The target is SH3 domain-binding glutamic acid-rich-like protein 1 from Percomorphaceae.

Target sequence: MVIKVYIASSSGSTSIKKQQQDVMGFLAANKIEFEECDIAANEANRKWMRENVPEESRPATGNPLPPQIFNESKYCGEAEALAKKEQQ

Starting minibinder: SREDEQLEILLQPAFEHAAEKAQRLYAAGDVRGAEAAIRHMANLQDQMPKPEQRREALEEVLRLAEIVGDEKGLARYRRLYREAVAEEQ

This is the structural model for those sequences.
Amino acid sequence: MVIKVYIASSSGSTSIKKQQQDVMGFLAANKIEFEECDIAANEANRKWMRENVPEESRPATGNPLPPQIFNESKYCGEAEALAKKEQQ
Amino acid sequence: SREDEQLEILLQPAFEHAAEKAQRLYAAGDVRGAEAAIRHMANLQDQMPKPEQRREALEEVLRLAEIVGDEKGLARYRRLYREAVAEEQ
């Protein structure tokens, strides 16, 4: 099992930066090891993320945005899914 | 196992979030969006390590699919439910 988080290391978006911190913080707090897949510096990662987010989880327009969470190649969700820590 | 526990920690909140989203979208009149969120729930249950977890998750998938009126999805989810029940024995 390899958890992969697709992120943008040089995003200009404050919202994306916060969401990436929240996801990685959630995984770290639960001691779940993960691999960071940077889409800003790596075109292969960017293409793969955009092609592998399922149709039912894509935005109505445009491409899926980071962060996105996969277990190997299986889609787990976006940052918002894990941001609800109050449910703990 | 440790991997099973880690998957449960990751997948459970993702599943619950998708269920909440389906309910919000349906209440807002977005039936297609609700159906998509339910399909996401079904994709998540497929990743759950234990058959009893998948069966319980599919019960919620079926409940929401019936509320939404997703007839095509219901046929598929009922098959998945039967498979999970059979595997649980």

All structures and binding outcomes here are computed predictions, not laboratory measurements.

## Candidate 1

Q: Does Ala57Gly, in the binder's third helix, weaken predicted binding?

A: No, it strengthens it, and this becomes the working design. Neither residue has a lasting contact with the target. Binder Leu11 newly rests against target Cys76, but the contacts do not explain how the glycine helps.

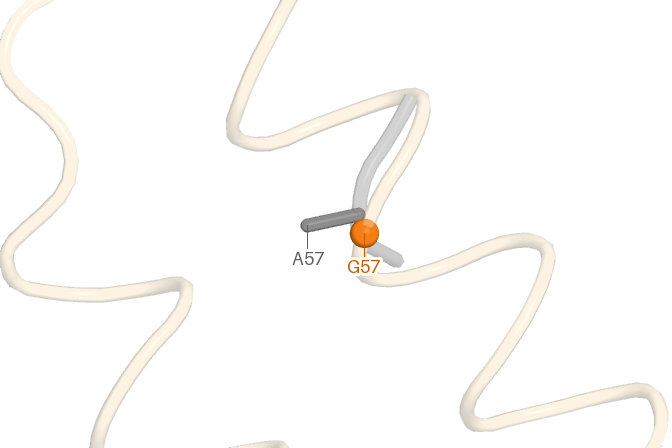
Ala57Gly, with no target residue near enough to draw; close-ups show old side chains in gray, new ones in orange and target residues in blue. Each close-up shows one of several predicted models, with close polar atoms joined by dashes; only those that persist from model to model count as bonds in the text.

## Candidate 2

Q: Is Leu7Ser, in the binder's first helix, likely to strengthen binding?

A: No, it is predicted to weaken it greatly. Leucine lies against target Met1, which serine only grazes, and binder Leu11 loses target Cys76. A small polar side chain probably cannot replace that nonpolar packing.

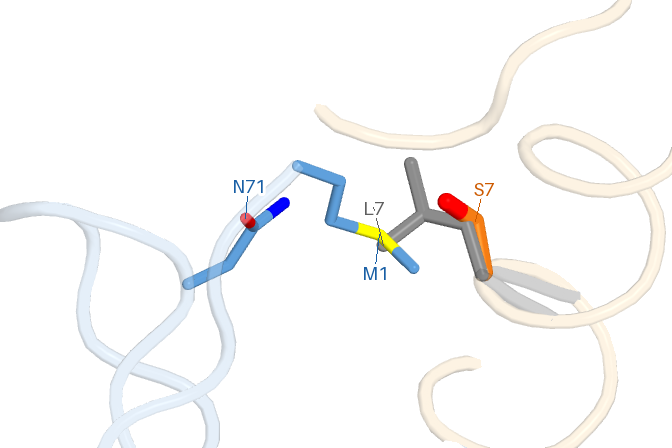
Leu7Ser beside target Met1 and Asn71.

## Candidate 3

Q: Up, down or flat: how does Asn43Leu, in the binder's second helix, affect predicted binding?

A: Down, steeply. Asparagine hydrogen-bonds to target Glu56, whereas leucine merely brushes target Pro54 and Tyr75. Its side chain has no donor for the carboxylate, which likely explains the loss.

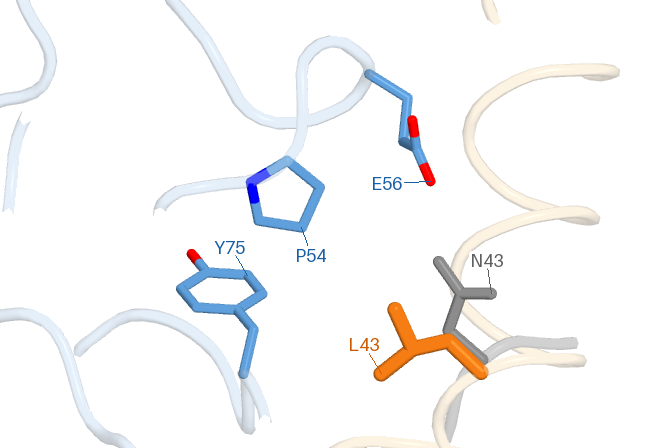
Asn43Leu with target Pro54, Glu56 and Tyr75.

## Candidate 4

Q: In the model, do Glu3Leu and Ile9Thr, both in the first helix, tighten or loosen the complex?

A: They tighten it, and both join the working design. Leu3 still meets target Met1 but gives up glutamate's hydrogen bond to its backbone. The smaller, more polar Thr9 keeps target Asn30 and Ile32 while releasing Phe26. Binder Gln6 loses target Met1, but target Asn71 gains packing from binder Leu7 and a hydrogen bond from binder Gln47. These gains may outweigh the losses, though neither change can be credited alone.

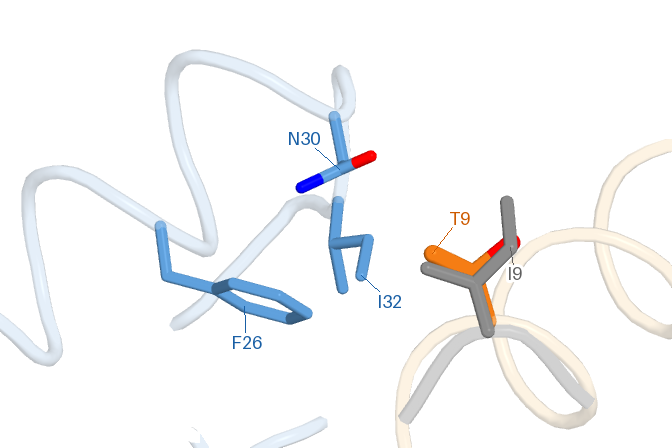
Ile9Thr with target Phe26, Asn30 and Ile32.

## Candidate 5

Q: Can you tell whether Ala36Arg with Gln47Glu, in the second helix, improves or worsens predicted binding?

A: The pair worsens it greatly. Position 36 touches target Glu56 either way. Glu47 stays against target Lys74 but loses glutamine's hydrogen bonds to target Asn71 and the Tyr75 backbone. Replacing an amide with a carboxylate removes a donor, a plausible cause, although the arginine may contribute.

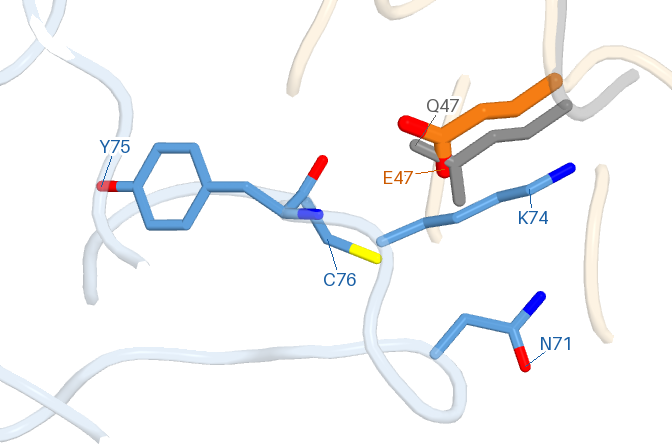
Gln47Glu with target Asn71, Lys74, Tyr75 and Cys76.

## Candidate 6

Q: Do Pro13Val and His17Tyr, in the first helix, make a weaker binder in the model?

A: Yes, much weaker. Valine presses on target Phe26 and Leu82, which proline only skims. Tyrosine keeps histidine's contacts with target Glu80 and Ala81 and adds a hydrogen bond to Glu80, while binder Gln6 gains packing against target Lys31. These added contacts leave the decline unexplained.

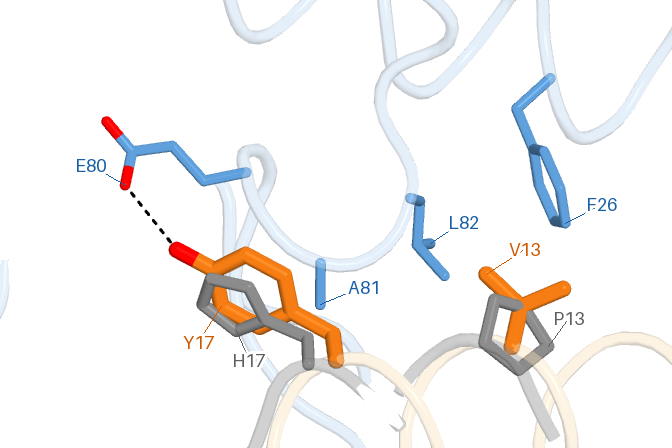
Pro13Val and His17Tyr with target Phe26, Glu80, Ala81 and Leu82.

## Candidate 7

Q: Is Leu7Ile with Glu20Gln, in the first helix, likely to strengthen binding?

A: No, predicted binding weakens. Leucine sits against target Met1 and Asn71, whereas isoleucine only grazes Ile3 and Asn71. Gln20 loses glutamate's faint contact with the oppositely charged target Lys85. Either the altered branching or the lost charge could matter, despite a new hydrogen bond from binder His40 to the target Cys76 backbone.

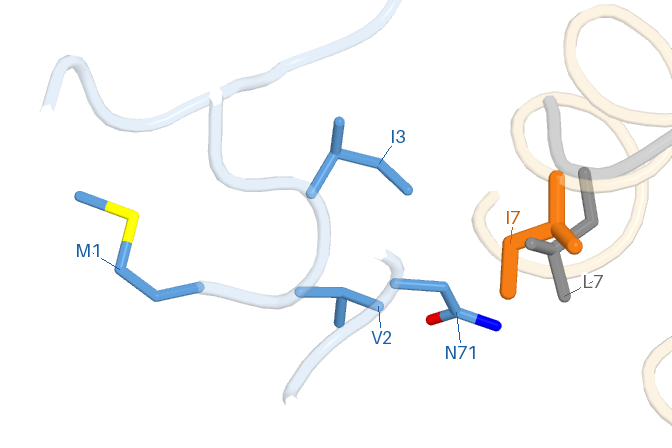
Leu7Ile with target Met1, Val2, Ile3 and Asn71.

## Candidate 8

Q: Up, down or flat: where does predicted binding go with Glu20Arg in the first helix and Leu44Arg in the second?

A: Far down. The model cannot place this binder reliably, so its new contacts are unknown. In the working design, Leu44 rests on target Cys76 and Glu20 lies near target Lys85. Arginine might disrupt the nonpolar contact, repel the lysine, or both.

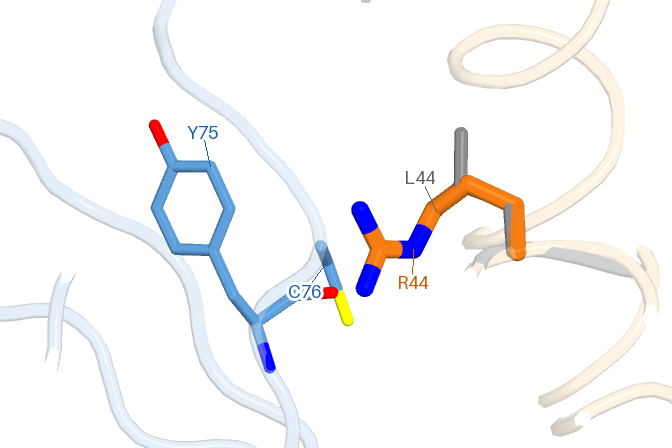
Leu44Arg laid onto the working design's pose, with target Tyr75 and Cys76.

## Candidate 9

Q: Do Leu7Val and Arg24Lys, in the first helix, tighten or loosen the modelled complex?

A: They loosen it. Valine keeps target Met1 but loses Asn71, and lysine loses arginine's light touch on target Glu80. Binder His40 again gains its hydrogen bond to target Cys76. Position 7 may need leucine's reach, although the two changes cannot be separated.

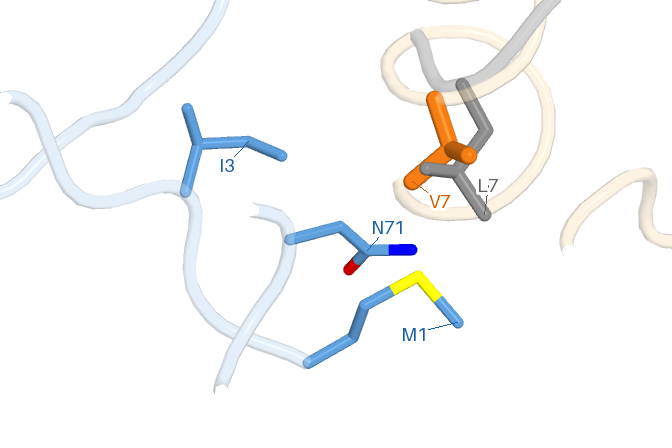
Leu7Val with target Met1, Ile3 and Asn71.

## Candidate 10

Q: Does Leu44Asp, in the second helix, improve or worsen predicted binding?

A: It worsens it severely, leaving no dependable binding arrangement. This lone change shows that position 44 matters in the model. A short, charged aspartate is probably costly to bury where leucine covers target Cys76.

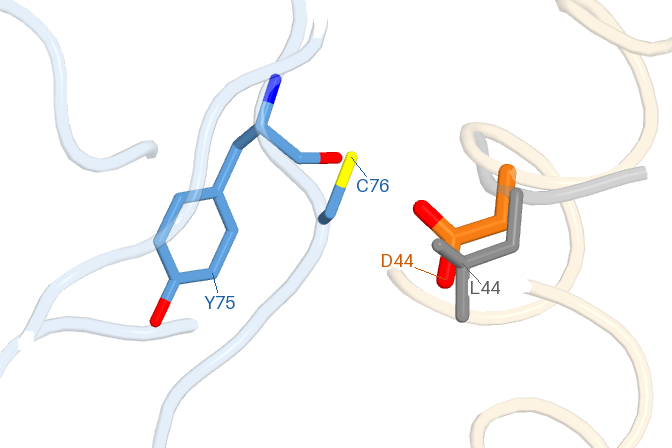
Leu44Asp overlaid on the working design's pose, with target Tyr75 and Cys76.

## Candidate 11

Q: Does Pro13Ile, in the first helix, weaken predicted binding?

A: Yes, greatly. Proline lightly touches target Phe26, Ala81 and Leu82, while the isoleucine variant's placement is too uncertain to assign contacts. Proline's compact ring, or its effect on helix shape, may matter more than added nonpolar surface.

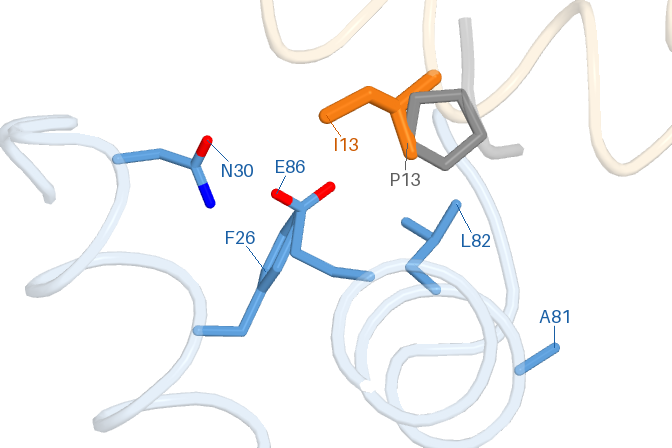
Pro13Ile with target Phe26, Asn30, Ala81 and Leu82.

## Candidate 12

Q: Are Leu10Val and Ala14Ile, in the first helix, likely to strengthen binding?

A: No, the prediction is about neutral, and neither is kept. Val10 trades target Ile3, Ile69, Cys76 and Leu82 for Ile32. Ile14 settles against target Cys76, Gly77, Ala81 and Leu82, where alanine hardly reaches. Binder His40 gains its hydrogen bond to target Cys76, while binder Gln47 loses its bond to target Asn71. Gains and losses may cancel.

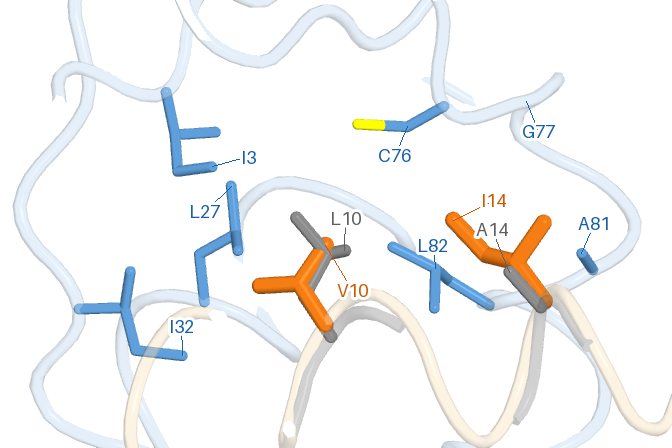
Leu10Val and Ala14Ile with target Ile3, Ile32, Cys76, Gly77, Ala81 and Leu82.

## Candidate 13

Q: Up, down or flat: how does Ala14Phe, in the first helix, affect predicted binding?

A: Up, and it enters the working design. Alanine only skims target Cys76 and Ala81, whereas phenylalanine lies against both, plus Ile69, Gly77, Glu78 and Leu82. Binder Leu10 gives up target Cys76 and Leu82, and binder His40 gains a hydrogen bond to the Cys76 backbone. The ring probably fills a largely nonpolar space that alanine leaves open.

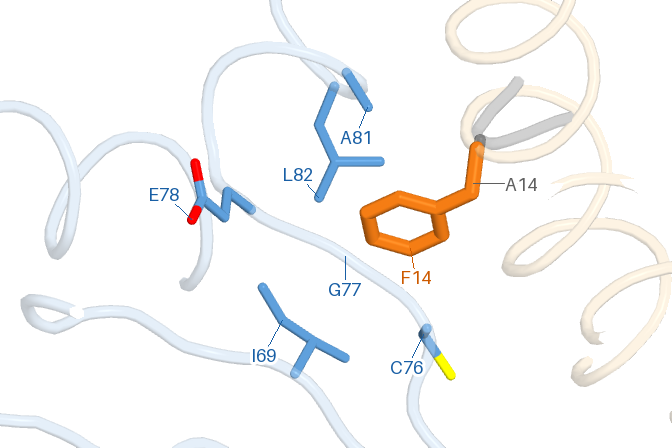
Ala14Phe with target Ile69, Cys76, Gly77, Glu78, Ala81 and Leu82.

## Candidate 14

Q: In the model, do Leu7Val in the first helix and Leu44Gln in the second tighten or loosen the complex?

A: They loosen it greatly, and no trustworthy arrangement emerges. The leucines being replaced contact target Met1 and Asn71, and target Cys76, respectively. Even an uncharged polar residue may be unwelcome at position 44, though the valine could share the blame.

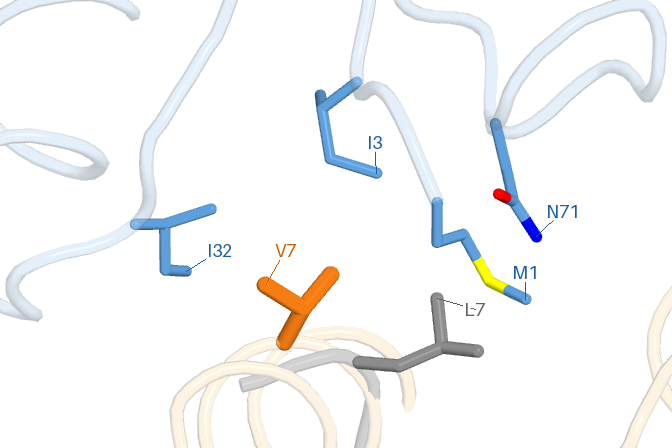
Leu7Val laid onto the working design's pose, with target Met1, Ile3, Ile32 and Asn71.

## Candidate 15

Q: Can you tell whether Pro13Trp, in the first helix, improves or worsens predicted binding?

A: It worsens it. Proline by now sits against target Phe26 and Leu82, and tryptophan adds Asn30 and Ile32. Binder Leu10 regains target Leu82, but binder Thr9, Leu10 and Phe14 lose target Asn30, Ile69 and Glu78, respectively. The bulky ring seems to gain contacts at its neighbours' expense.

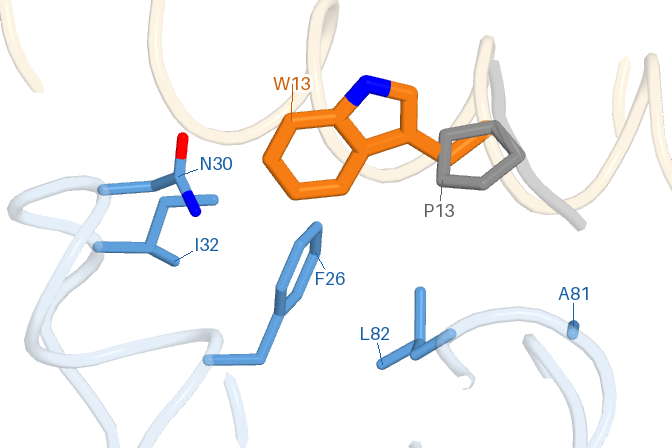
Pro13Trp with target Phe26, Asn30, Ile32, Ala81 and Leu82.

## Candidate 16

Q: Do Phe14Trp and Glu20Asp, in the first helix, make a weaker binder in the model?

A: Yes, far weaker. Tryptophan retains most of phenylalanine's packing, meeting target Glu78 through a backbone hydrogen bond instead. Binder Leu10 shifts from target Ile69 to Ile32, and the shorter Asp20 loses the faint contact with target Lys85. Crowding by the larger ring is possible, but neither change is tested alone.

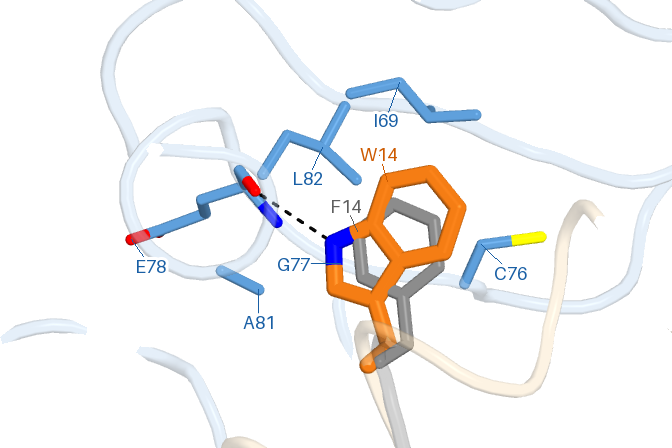
Phe14Trp with target Ile69, Cys76, Gly77, Glu78, Ala81 and Leu82.

## Candidate 17

Q: Is Ala84Val, in the binder's fourth helix, likely to strengthen binding?

A: No, predicted binding is about the same, so it is not kept. Neither side chain engages the target consistently. A salt bridge appears between binder Arg2 and target Glu33, without evident benefit.

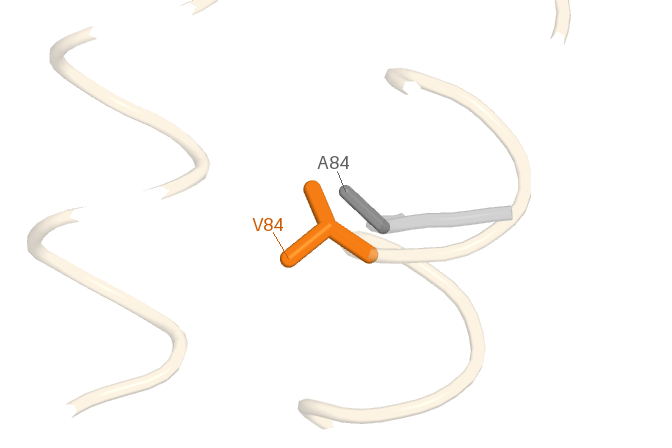
Ala84Val, with no target residue near enough to draw.

## What the predictions favor

The best design is candidate 13, which carries Glu3Leu, Ile9Thr, Ala14Phe and Ala57Gly and is predicted to bind far better than the starting minibinder.

Final sequence: SRLDEQLETLLQPFFEHAAEKAQRLYAAGDVRGAEAAIRHMANLQDQMPKPEQRREGLEEVLRLAEIVGDEKGLARYRRLYREAVAEEQ

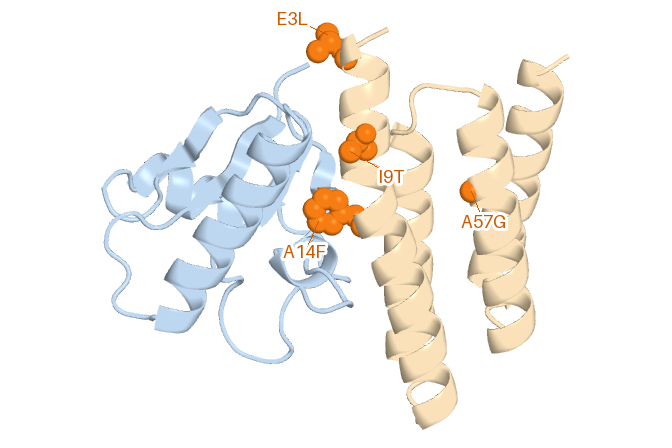
The final complex, with the target pale blue, the binder pale orange and side chains that differ from the start as orange spheres.

On the binder's first helix, the predictions favor nonpolar side chains of the right size: Leu7 against target Met1 and Asn71, compact Pro13 against target Phe26 and Leu82, and Phe14 among target Ile69, Cys76, Ala81 and Leu82. Binder Leu10 and Leu11 extend this surface, flanked by the more polar Gln6, Thr9 and His17.

On the second helix, they favor nonpolar Leu44 over target Cys76, accompanied by hydrogen bonds. The Asn43 amide pairs with target Glu56, the Gln47 amide with target Asn71 and the Tyr75 backbone, and His40 with the target Cys76 backbone.

Single changes argue against serine at binder position 7, bulky replacements for Pro13, leucine at 43 and aspartate at 44. Paired changes suggest, less firmly, avoiding valine or isoleucine at 7, tryptophan at 14, other polar residues at 44 and glutamate at 47. Additional contacts alone do not ensure stronger predicted binding.